Biochemist: How does an antibody grip a patch of strands and loops where greasy side chains sit among charges and exposed backbone? Polar groups that give up water need new partners. Our target is the biotin carboxyl carrier protein of acetyl-CoA carboxylase from Lactobacillaceae.

Target: MQAETLEKIMQAFEDGDTREFELNDGDFHLYLSKNKHVRPKETKVSEAPTMPAAMPTQPAAQSAQPTTHSIMAPLVGTVYLQPKLGAKPYVQVGDQVKVGQVVCVIEAMKMMTEVKSKINGTVKQIAVEDEQLVEVDQPLFEIEPA

Starting antibody Fv: VH: QVQLQQSGAELVKPGASVKLSCKASGYTSARPVNYWVKQRPGQGLEWIGEIIVFLDTKNFNEKFKSKATLTVDKSSSTAYMQLSSLTSEDSAVYYCTRMDKVFYWGQGTLVTVSA VL: DIQMTQSPASLSVSVGETVTITCRASENINKYLAWYQQKQGKSPQLLVYAASNLADGVPSRFSGSGSGTQYSLKINSLQSEDFGSYYCQHYKGDTITFGGGTKLEIK

Predicted structure:
């Protein structure tokens, strides 16, 4: 089974109403369940009372930055950064945004959902590309609060 | 594939208004934009204006901003253009067009303004 | 508004010749450009979108090219069914503008 197909199956399971999925394909076996949040050993590095002080060596990709707020995808779908092909994007890096300002649109199942900023601030980073497939809670924008 | 079916030919008097329709059928993708194009006999193509359907945002060629009114009925997938205060210069074929990744064109509607 | 200057305004050519039609935009349109063929009495038919992408069903003798402000439609080995009018169209930003057209007559 190709890795690409596996990723699609895992995404469809995560986004659907199915709570448990099992696949057997020859000698390949896959089992998925909702609430499977734990990656091997990610939370139990050290459980002894003598926890090392070095615990919070954070990967930049996994930690929320204290000086920015991420705007997350509210649903899985295709993100659109501009209102039509060839138009100016809703926002660009460096733009000021206000609470309620549309920063992108996500299409899922023929429905368009506006994604709005919940804070005033400056667009620090756009973490996605136009027409990219995104997942629930995937970071879309980093906003530096005003 | 998208098909655009426009309303039939119109014969109208100067000073009147006319409302043209354009019904879309078939699957449409993500960011439909409906727009309208004027072509007088033997002349080129002239963009009138558009609606970005999801946003109900309208953009116009300044020449037509007071002449044309654009609307969309999303439930019937039908776009409309009303032309007001008609003169002989408004006699033309009017095309509706839908843009997303590619461009789809209706068959055109002939409007003839005659005393 | 972005103006489109299309040339030539007309051509009279023989079957089998190669034809190039050009459009110049008044500013960079980032390849947001389409080409159309219109036969008399018919609606325009899309030939090329995004400057160089051939629309479905369009013969490979048609090709589009260009970037920035300069764009071209090339027709190799012209066929008798290729006569008609040709138009470029930009779709960058909030407005759309067509070129003035090229009338292609086959000898």
């Amino acid at each position: 089974m190709q890795a690409e197909t596996l990723e699609k199956i895992m995404q469809a399971f995560e986004d659907g109403d199915t709570r448990e999925f099992e696949l057997n394909d020859g000698d390949f076996h896959l089992y998925l369940s909702k609430n499977k949040h734990v990656r091997p050993k990610e939370t139990k590095v050290s459980e002894a009372p003598t926890m090392p002080a070095a615990m919070p060596t954070q990967p930049a990709a996994q930690s929320a930055q204290p000086t920015t707020h991420s705007i997350m995808a509210p649903l899985v779908g295709t993100v659109y950064l501009q209102p039509k092909l060839g138009a100016k994007p809703y926002v660009q890096v460096g733009d000021q945004v206000k609470v309620g300002q549309v920063v992108c649109v996500i299409e899922a199942m023929k429905m368009m959902t506006e994604v709005k900023s919940k804070i005033n601030g400056t667009v620090k980073q756009i973490a996605v590309e136009d027409e990219q497939l995104v997942e629930v809670d995937q970071p879309l924008f980093e906003i530096e609060p005003a | 594939q998208v098909q655009l079916q426009q309303s039939g030919a119109e014969l109208v008097k100067p000073g009147a208004s006319v409302k043209l329709s354009c019904k879309a059928s078939g699957y449409t993708s993500a960011r439909p934009v409906n727009y309208w194009v004027k072509q007088r006999p033997g002349q080129g193509l002239e963009w009138i204006g558009e609606i970005i359907v999801f946003l109900d945002t309208k953009n116009f060629n300044e020449k037509f901003k007071s002449k044309a009114t654009l609307t969309v009925d999303k439930s019937s997938s039908t776009a409309y253009m009303q032309l007001s205060s008609l003169t002989s210069e408004d006699s033309a074929v009017y095309y509706c067009t839908r843009m997303d990744k590619v461009f789809y064109w209706g068959q055109g509607t002939l409007v003839t303004v005659s005393a | 508004d972005i103006q489109m200057t299309q040339s030539p305004a007309s051509l009279s050519v023989s079957v089998g010749e190669t034809v190039t039609i050009t459009c110049r935009a008044s500013e960079n349109i980032n390849k947001y450009l389409a080409w159309y063929q219109q036969k008399q009495g018919k609606s325009p038919q899309l030939l090329v979108y995004a400057a160089s992408n051939l629309a479905d069903g369009v013969p490979s003798r048609f090709s589009g090219s260009g970037s920035g402000t300069q764009y071209s439609l090339k027709i190799n080995s012209l066929q008798s069914e290729d006569f008609g009018s040709y138009y470029c169209q930009h779709y960058k930003g909030d407005t759309i503008t067509f070129g003035g057209g090229t009338k292609l007559e086959i000898k």

Structural biologist: Every structure and change in binding here is a prediction rather than a measurement. Numbering runs sequentially along each chain.

Biochemist: What do heavy-chain R31->N and V33->Q do in CDR-H1?

Structural biologist: The pair ranks lower than the start. Neither design docks convincingly, so contacts cannot say why.

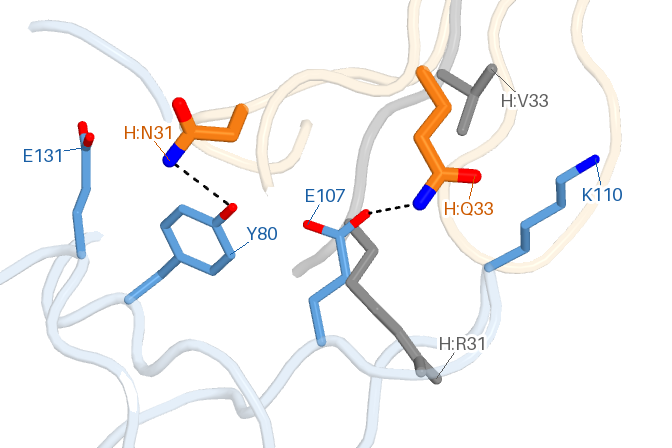
Heavy-chain R31->N and V33->Q overlaid near target Y80 and E107, with old side chains gray, new ones orange and target residues blue. Dashes in these pictures mark polar contacts in a single prediction; the discussion ignores those that don't recur across predictions.

Biochemist: And light-chain D94->Q, in CDR-L3?

Structural biologist: It ranks about level. Removing that charge leaves the placement uncertain, and the parent sequence stays.

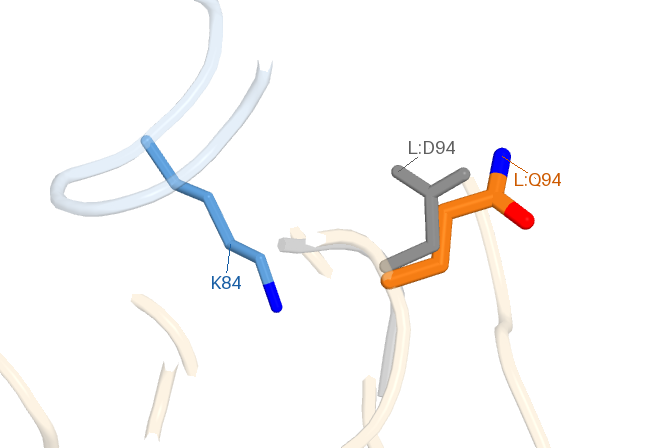
Light-chain D94->Q beside target K84.

Biochemist: What about heavy-chain R31->S, F54->R and D100->P, one in each CDR?

Structural biologist: This trial ranks lower. Charges move and a ring disappears, but there is still no dependable complex to interpret.

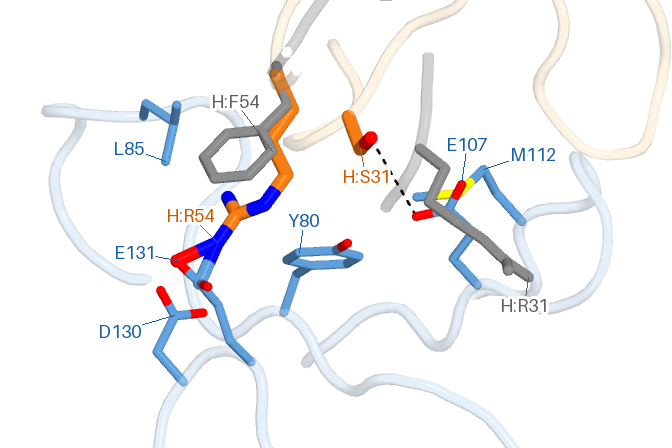
Heavy-chain R31->S and F54->R overlaid near target Y80 and M112.

Biochemist: And heavy-chain M99->Q, in CDR-H3?

Structural biologist: It ranks higher and becomes the parent sequence. The antibody now adopts a well-defined position, with the glutamine grazing target K84 and L85. An amide may suit this loop's exposed backbone better than methionine does, though such faint contact explains little.

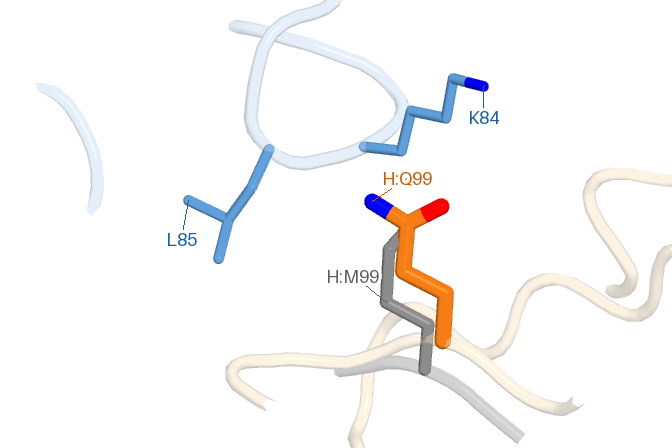
Heavy-chain M99->Q beside target K84 and L85.

Biochemist: How do heavy-chain L55->M and D100->Y fare with light-chain G93->M?

Structural biologist: They rank far lower, and the docking becomes uncertain. In the parent sequence, heavy-chain L55 in CDR-H2 rests against target P83 and Y90, while heavy-chain D100 skims target L85. Light-chain G93 shares a backbone hydrogen bond with target G86. That close approach may need glycine, but the mutations cannot be separated.

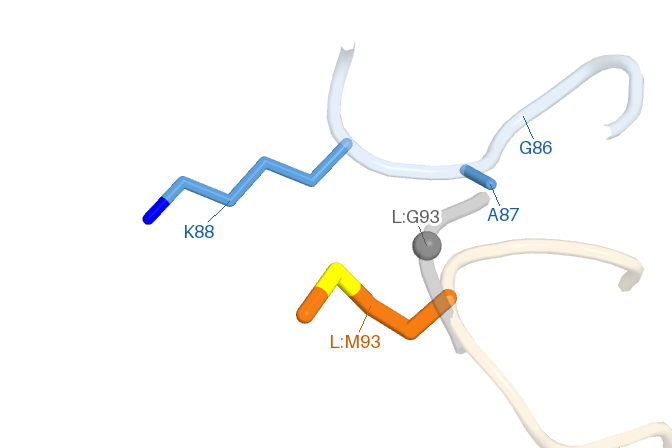
Light-chain G93->M near target G86, A87 and K88.

Biochemist: What does light-chain Y91->V do in CDR-L3?

Structural biologist: It is predicted to destabilize the complex greatly. The tyrosine only brushes target L85 and G86, yet valine leaves no reliable placement. Perhaps the ring supports the antibody's own loops; its target contacts hardly account for the loss.

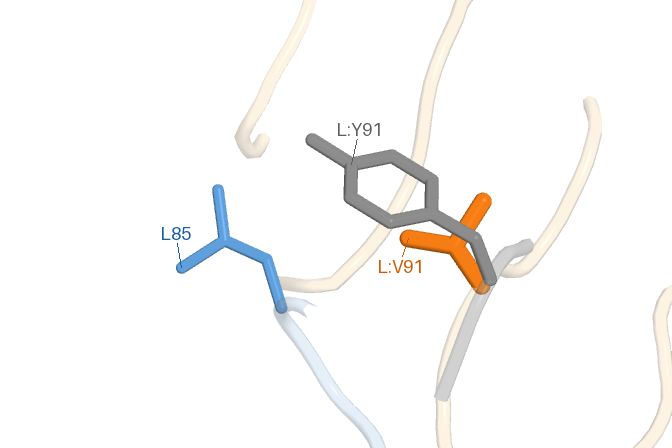
Light-chain Y91->V overlaid beside target L85.

Biochemist: And heavy-chain L55->E with light-chain K92->Y?

Structural biologist: Together they rank far higher, and both carry forward. The glutamate gives up leucine's contact with target P83 but stays against target Y90 and hydrogen-bonds to it, as a carboxylate can with a tyrosine hydroxyl. Heavy-chain F54 now covers target P83, and heavy-chain Q99 hydrogen-bonds to the backbone of target L85. Light-chain position 92 just grazes target G86 before and after. The contacts point toward the glutamate, but neither mutation appears alone.

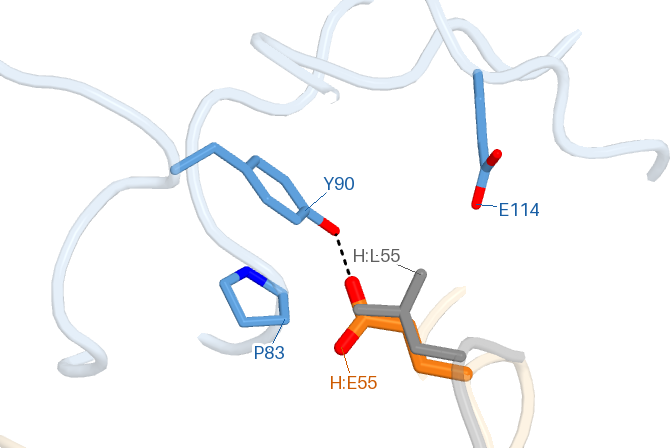
Heavy-chain L55->E near target P83, Y90 and E114.

Biochemist: What comes of heavy-chain A30->G, I52->P and E55->S?

Structural biologist: The design ranks far lower. Glycine makes a backbone hydrogen bond to target E107 but loses alanine's packing against target Y80, E107 and M112. In CDR-H2, proline keeps target P83 but releases K84, and serine meets target P83 instead of Y90. The heavy-chain Q99 bond also goes, as does a salt bridge between heavy-chain K101 and target E131. New contacts from heavy-chain Y27 to target E107 and K110 apparently cannot compensate.

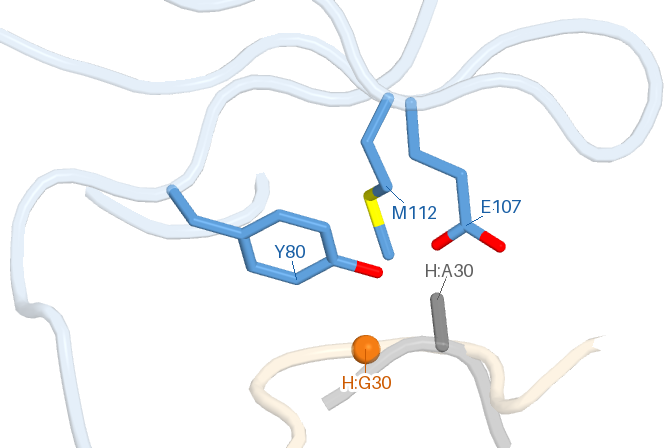
Heavy-chain A30->G near target Y80, E107 and M112.

Biochemist: And light-chain Y91->L with G93->I?

Structural biologist: They rank far lower, with no trustworthy docking. Leucine, like valine, may be a poor substitute for the ring, and branched isoleucine could disturb the backbone bond to target G86.

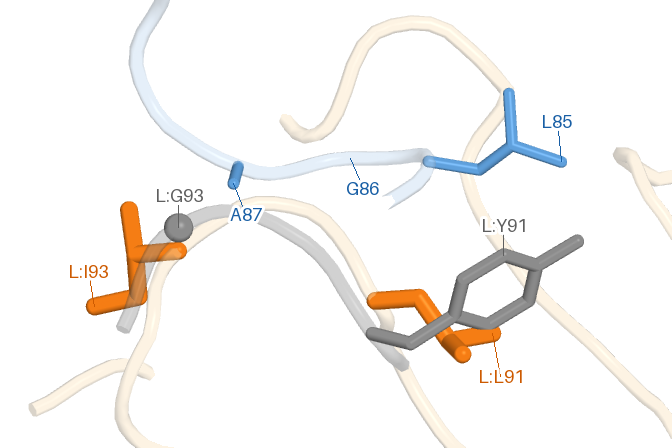
Light-chain Y91->L and G93->I overlaid near target L85, G86 and A87.

Biochemist: How about heavy-chain F54->K with light-chain Y92->T?

Structural biologist: This pair is predicted to destabilize the complex substantially. Phenylalanine lies across target P83, V105 and M112, whereas lysine retains only M112, and the heavy-chain Q99 bond disappears. Threonine skims target G86 much as tyrosine does. Putting a charge on that hydrophobic patch seems the likelier cost.

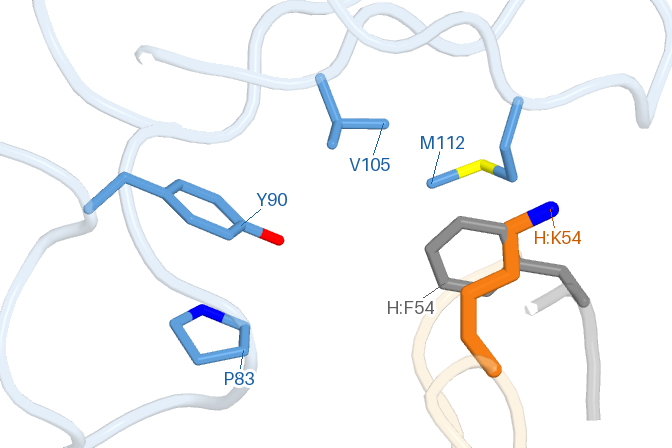
Heavy-chain F54->K near target P83, V105 and M112.

Biochemist: And heavy-chain R31->Q and I52->F with light-chain Y32->F?

Structural biologist: That combination ranks far lower and has no clear placement. In the parent sequence, the arginine leans on target Y80, hydrogen-bonds to the backbone of target Q82 and forms salt bridges with target D130 and E131. The isoleucine sits against target P83 and K84, and the CDR-L1 tyrosine against target L85 and G86. Disturbing any of these could matter.

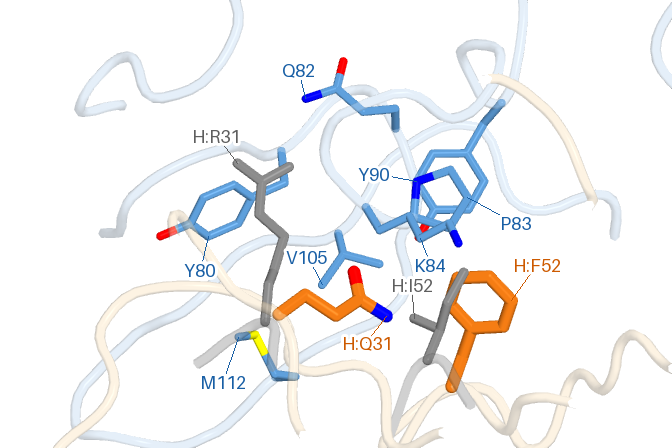
Heavy-chain R31->Q and I52->F near target Y80, Q82, P83 and K84.

Biochemist: What about heavy-chain R31->Y, P32->Y and D100->E?

Structural biologist: They are predicted to stabilize the complex, and all enter the parent sequence. Heavy-chain Y31 gives up arginine's salt bridges but nestles among target Y80, P83, K84 and M112. It hydrogen-bonds to target Q82 and to the backbones of Q82 and K84. A ring with a hydroxyl plausibly suits this mixed surface, though the trial does not isolate it.

Heavy-chain position 32 has no lasting target contact either way, and position 100 still only brushes target L85. Heavy-chain Y27 gains a hydrogen bond to target K110, as do heavy-chain S29 and A30 to target E107, while heavy-chain A30 and E55 shed some packing.

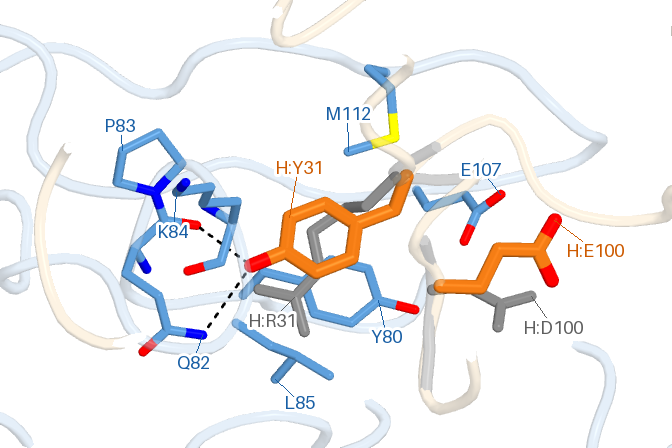
Heavy-chain R31->Y and D100->E overlaid near target Y80, Q82, K84 and L85.

Biochemist: And heavy-chain Y31->A and Q99->E with light-chain Y92->K?

Structural biologist: They rank far lower, leaving the docking unresolved. Alanine removes the ring and its hydroxyl, and glutamate lacks the amide's hydrogen-bond donor near target L85. Either could hurt, as could the lysine returning near target G86.

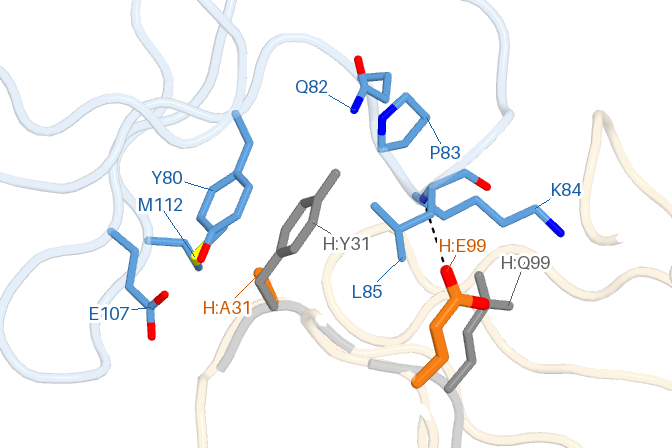
Heavy-chain Y31->A and Q99->E near target Y80, Q82 and L85.

Biochemist: How do heavy-chain S29->N, Y31->H and E55->K fare?

Structural biologist: The trial ranks far lower. Asparagine hydrogen-bonds to target Y80 instead of E107. Histidine still touches target Y80 and M112 and bonds to the target backbone, but loses the packing against P83 and K84. Lysine trades the bond to target Y90 for a salt bridge with target E114, and the heavy-chain Y27 bond vanishes. A new ion pair evidently need not repay such losses.

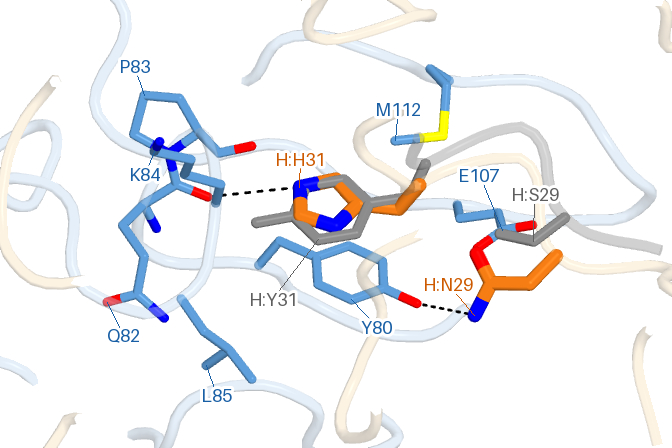
Heavy-chain Y31->H and S29->N near target Y80, P83 and E107.

Biochemist: And heavy-chain A30->G with light-chain Y91->T and D94->L?

Structural biologist: These are predicted to destabilize the complex greatly. Glycine keeps the backbone bond to target E107 but loses alanine's contact with target K110 and M112. Both light-chain positions still only graze the target loop, while heavy-chain E55 ends up near target E114, a possible repulsion. The lost methyl and the lost ring may both contribute.

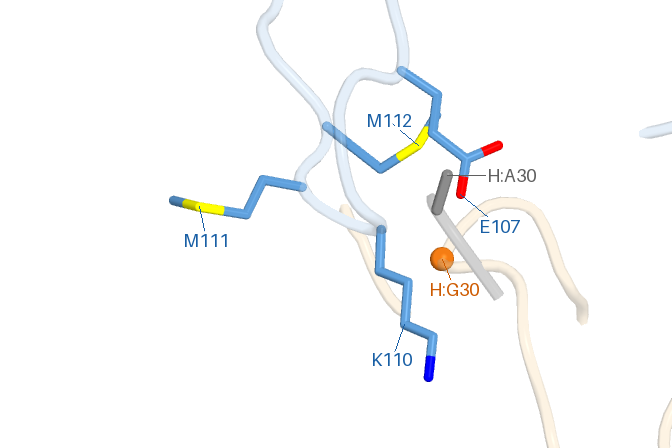
Heavy-chain A30->G near target E107, K110 and M112.

Biochemist: What does heavy-chain I52->F do alone?

Structural biologist: It ranks lower. The ring meets target P83 and K84 as isoleucine does, and heavy-chain A30 regains packing against target E107. However, heavy-chain F54 leaves target P83 and heavy-chain Y27 loses its bond to target K110, suggesting that the extra bulk shifts the fit.

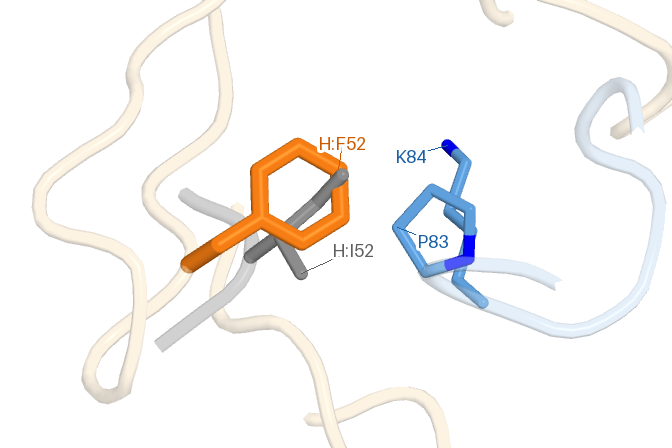
Heavy-chain I52->F beside target P83 and K84.

Biochemist: Which design ranks highest overall?

Structural biologist: The one carrying heavy-chain R31->Y, P32->Y, L55->E, M99->Q and D100->E with light-chain K92->Y. It ranks far higher than the start, with a confidently predicted interface.

Its sequence: VH: QVQLQQSGAELVKPGASVKLSCKASGYTSAYYVNYWVKQRPGQGLEWIGEIIVFEDTKNFNEKFKSKATLTVDKSSSTAYMQLSSLTSEDSAVYYCTRQEKVFYWGQGTLVTVSA VL: DIQMTQSPASLSVSVGETVTITCRASENINKYLAWYQQKQGKSPQLLVYAASNLADGVPSRFSGSGSGTQYSLKINSLQSEDFGSYYCQHYYGDTITFGGGTKLEIK

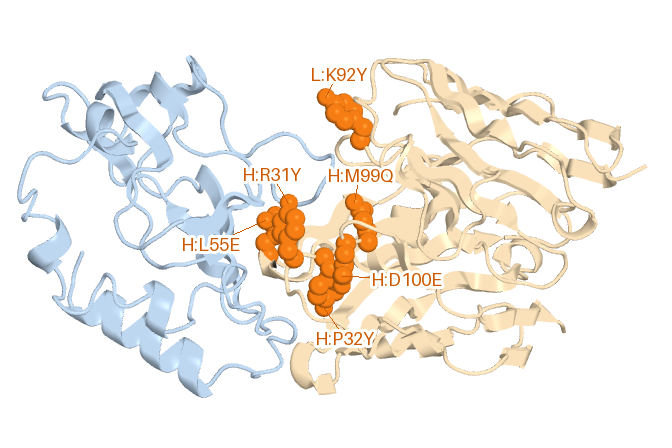
The final complex, with the target pale blue, the antibody pale orange and mutated side chains as orange spheres.

Biochemist: So what does this target want from a binder?

Structural biologist: The predictions favor hydrophobic packing around target P83 and M112, supplied by heavy-chain tyrosine at 31, phenylalanine at 54, isoleucine at 52 and alanine at 30. Polar partners surround it: heavy-chain E55 for target Y90, heavy-chain Q99 for the backbone of target L85, and heavy-chain S29 for target E107. Heavy-chain E50 and K101 pair with the charges of target K84 and E131, respectively. Along target L85 and G86, the preference is for light-chain tyrosines at 32 and 91 and glycine at 93.

Single mutations argue against methionine at heavy-chain 99, phenylalanine at heavy-chain 52 and valine at light-chain 91. Less certainly, combined mutations disfavor positive charge at heavy-chain 54, glycine at heavy-chain 30 and bulk at light-chain 93.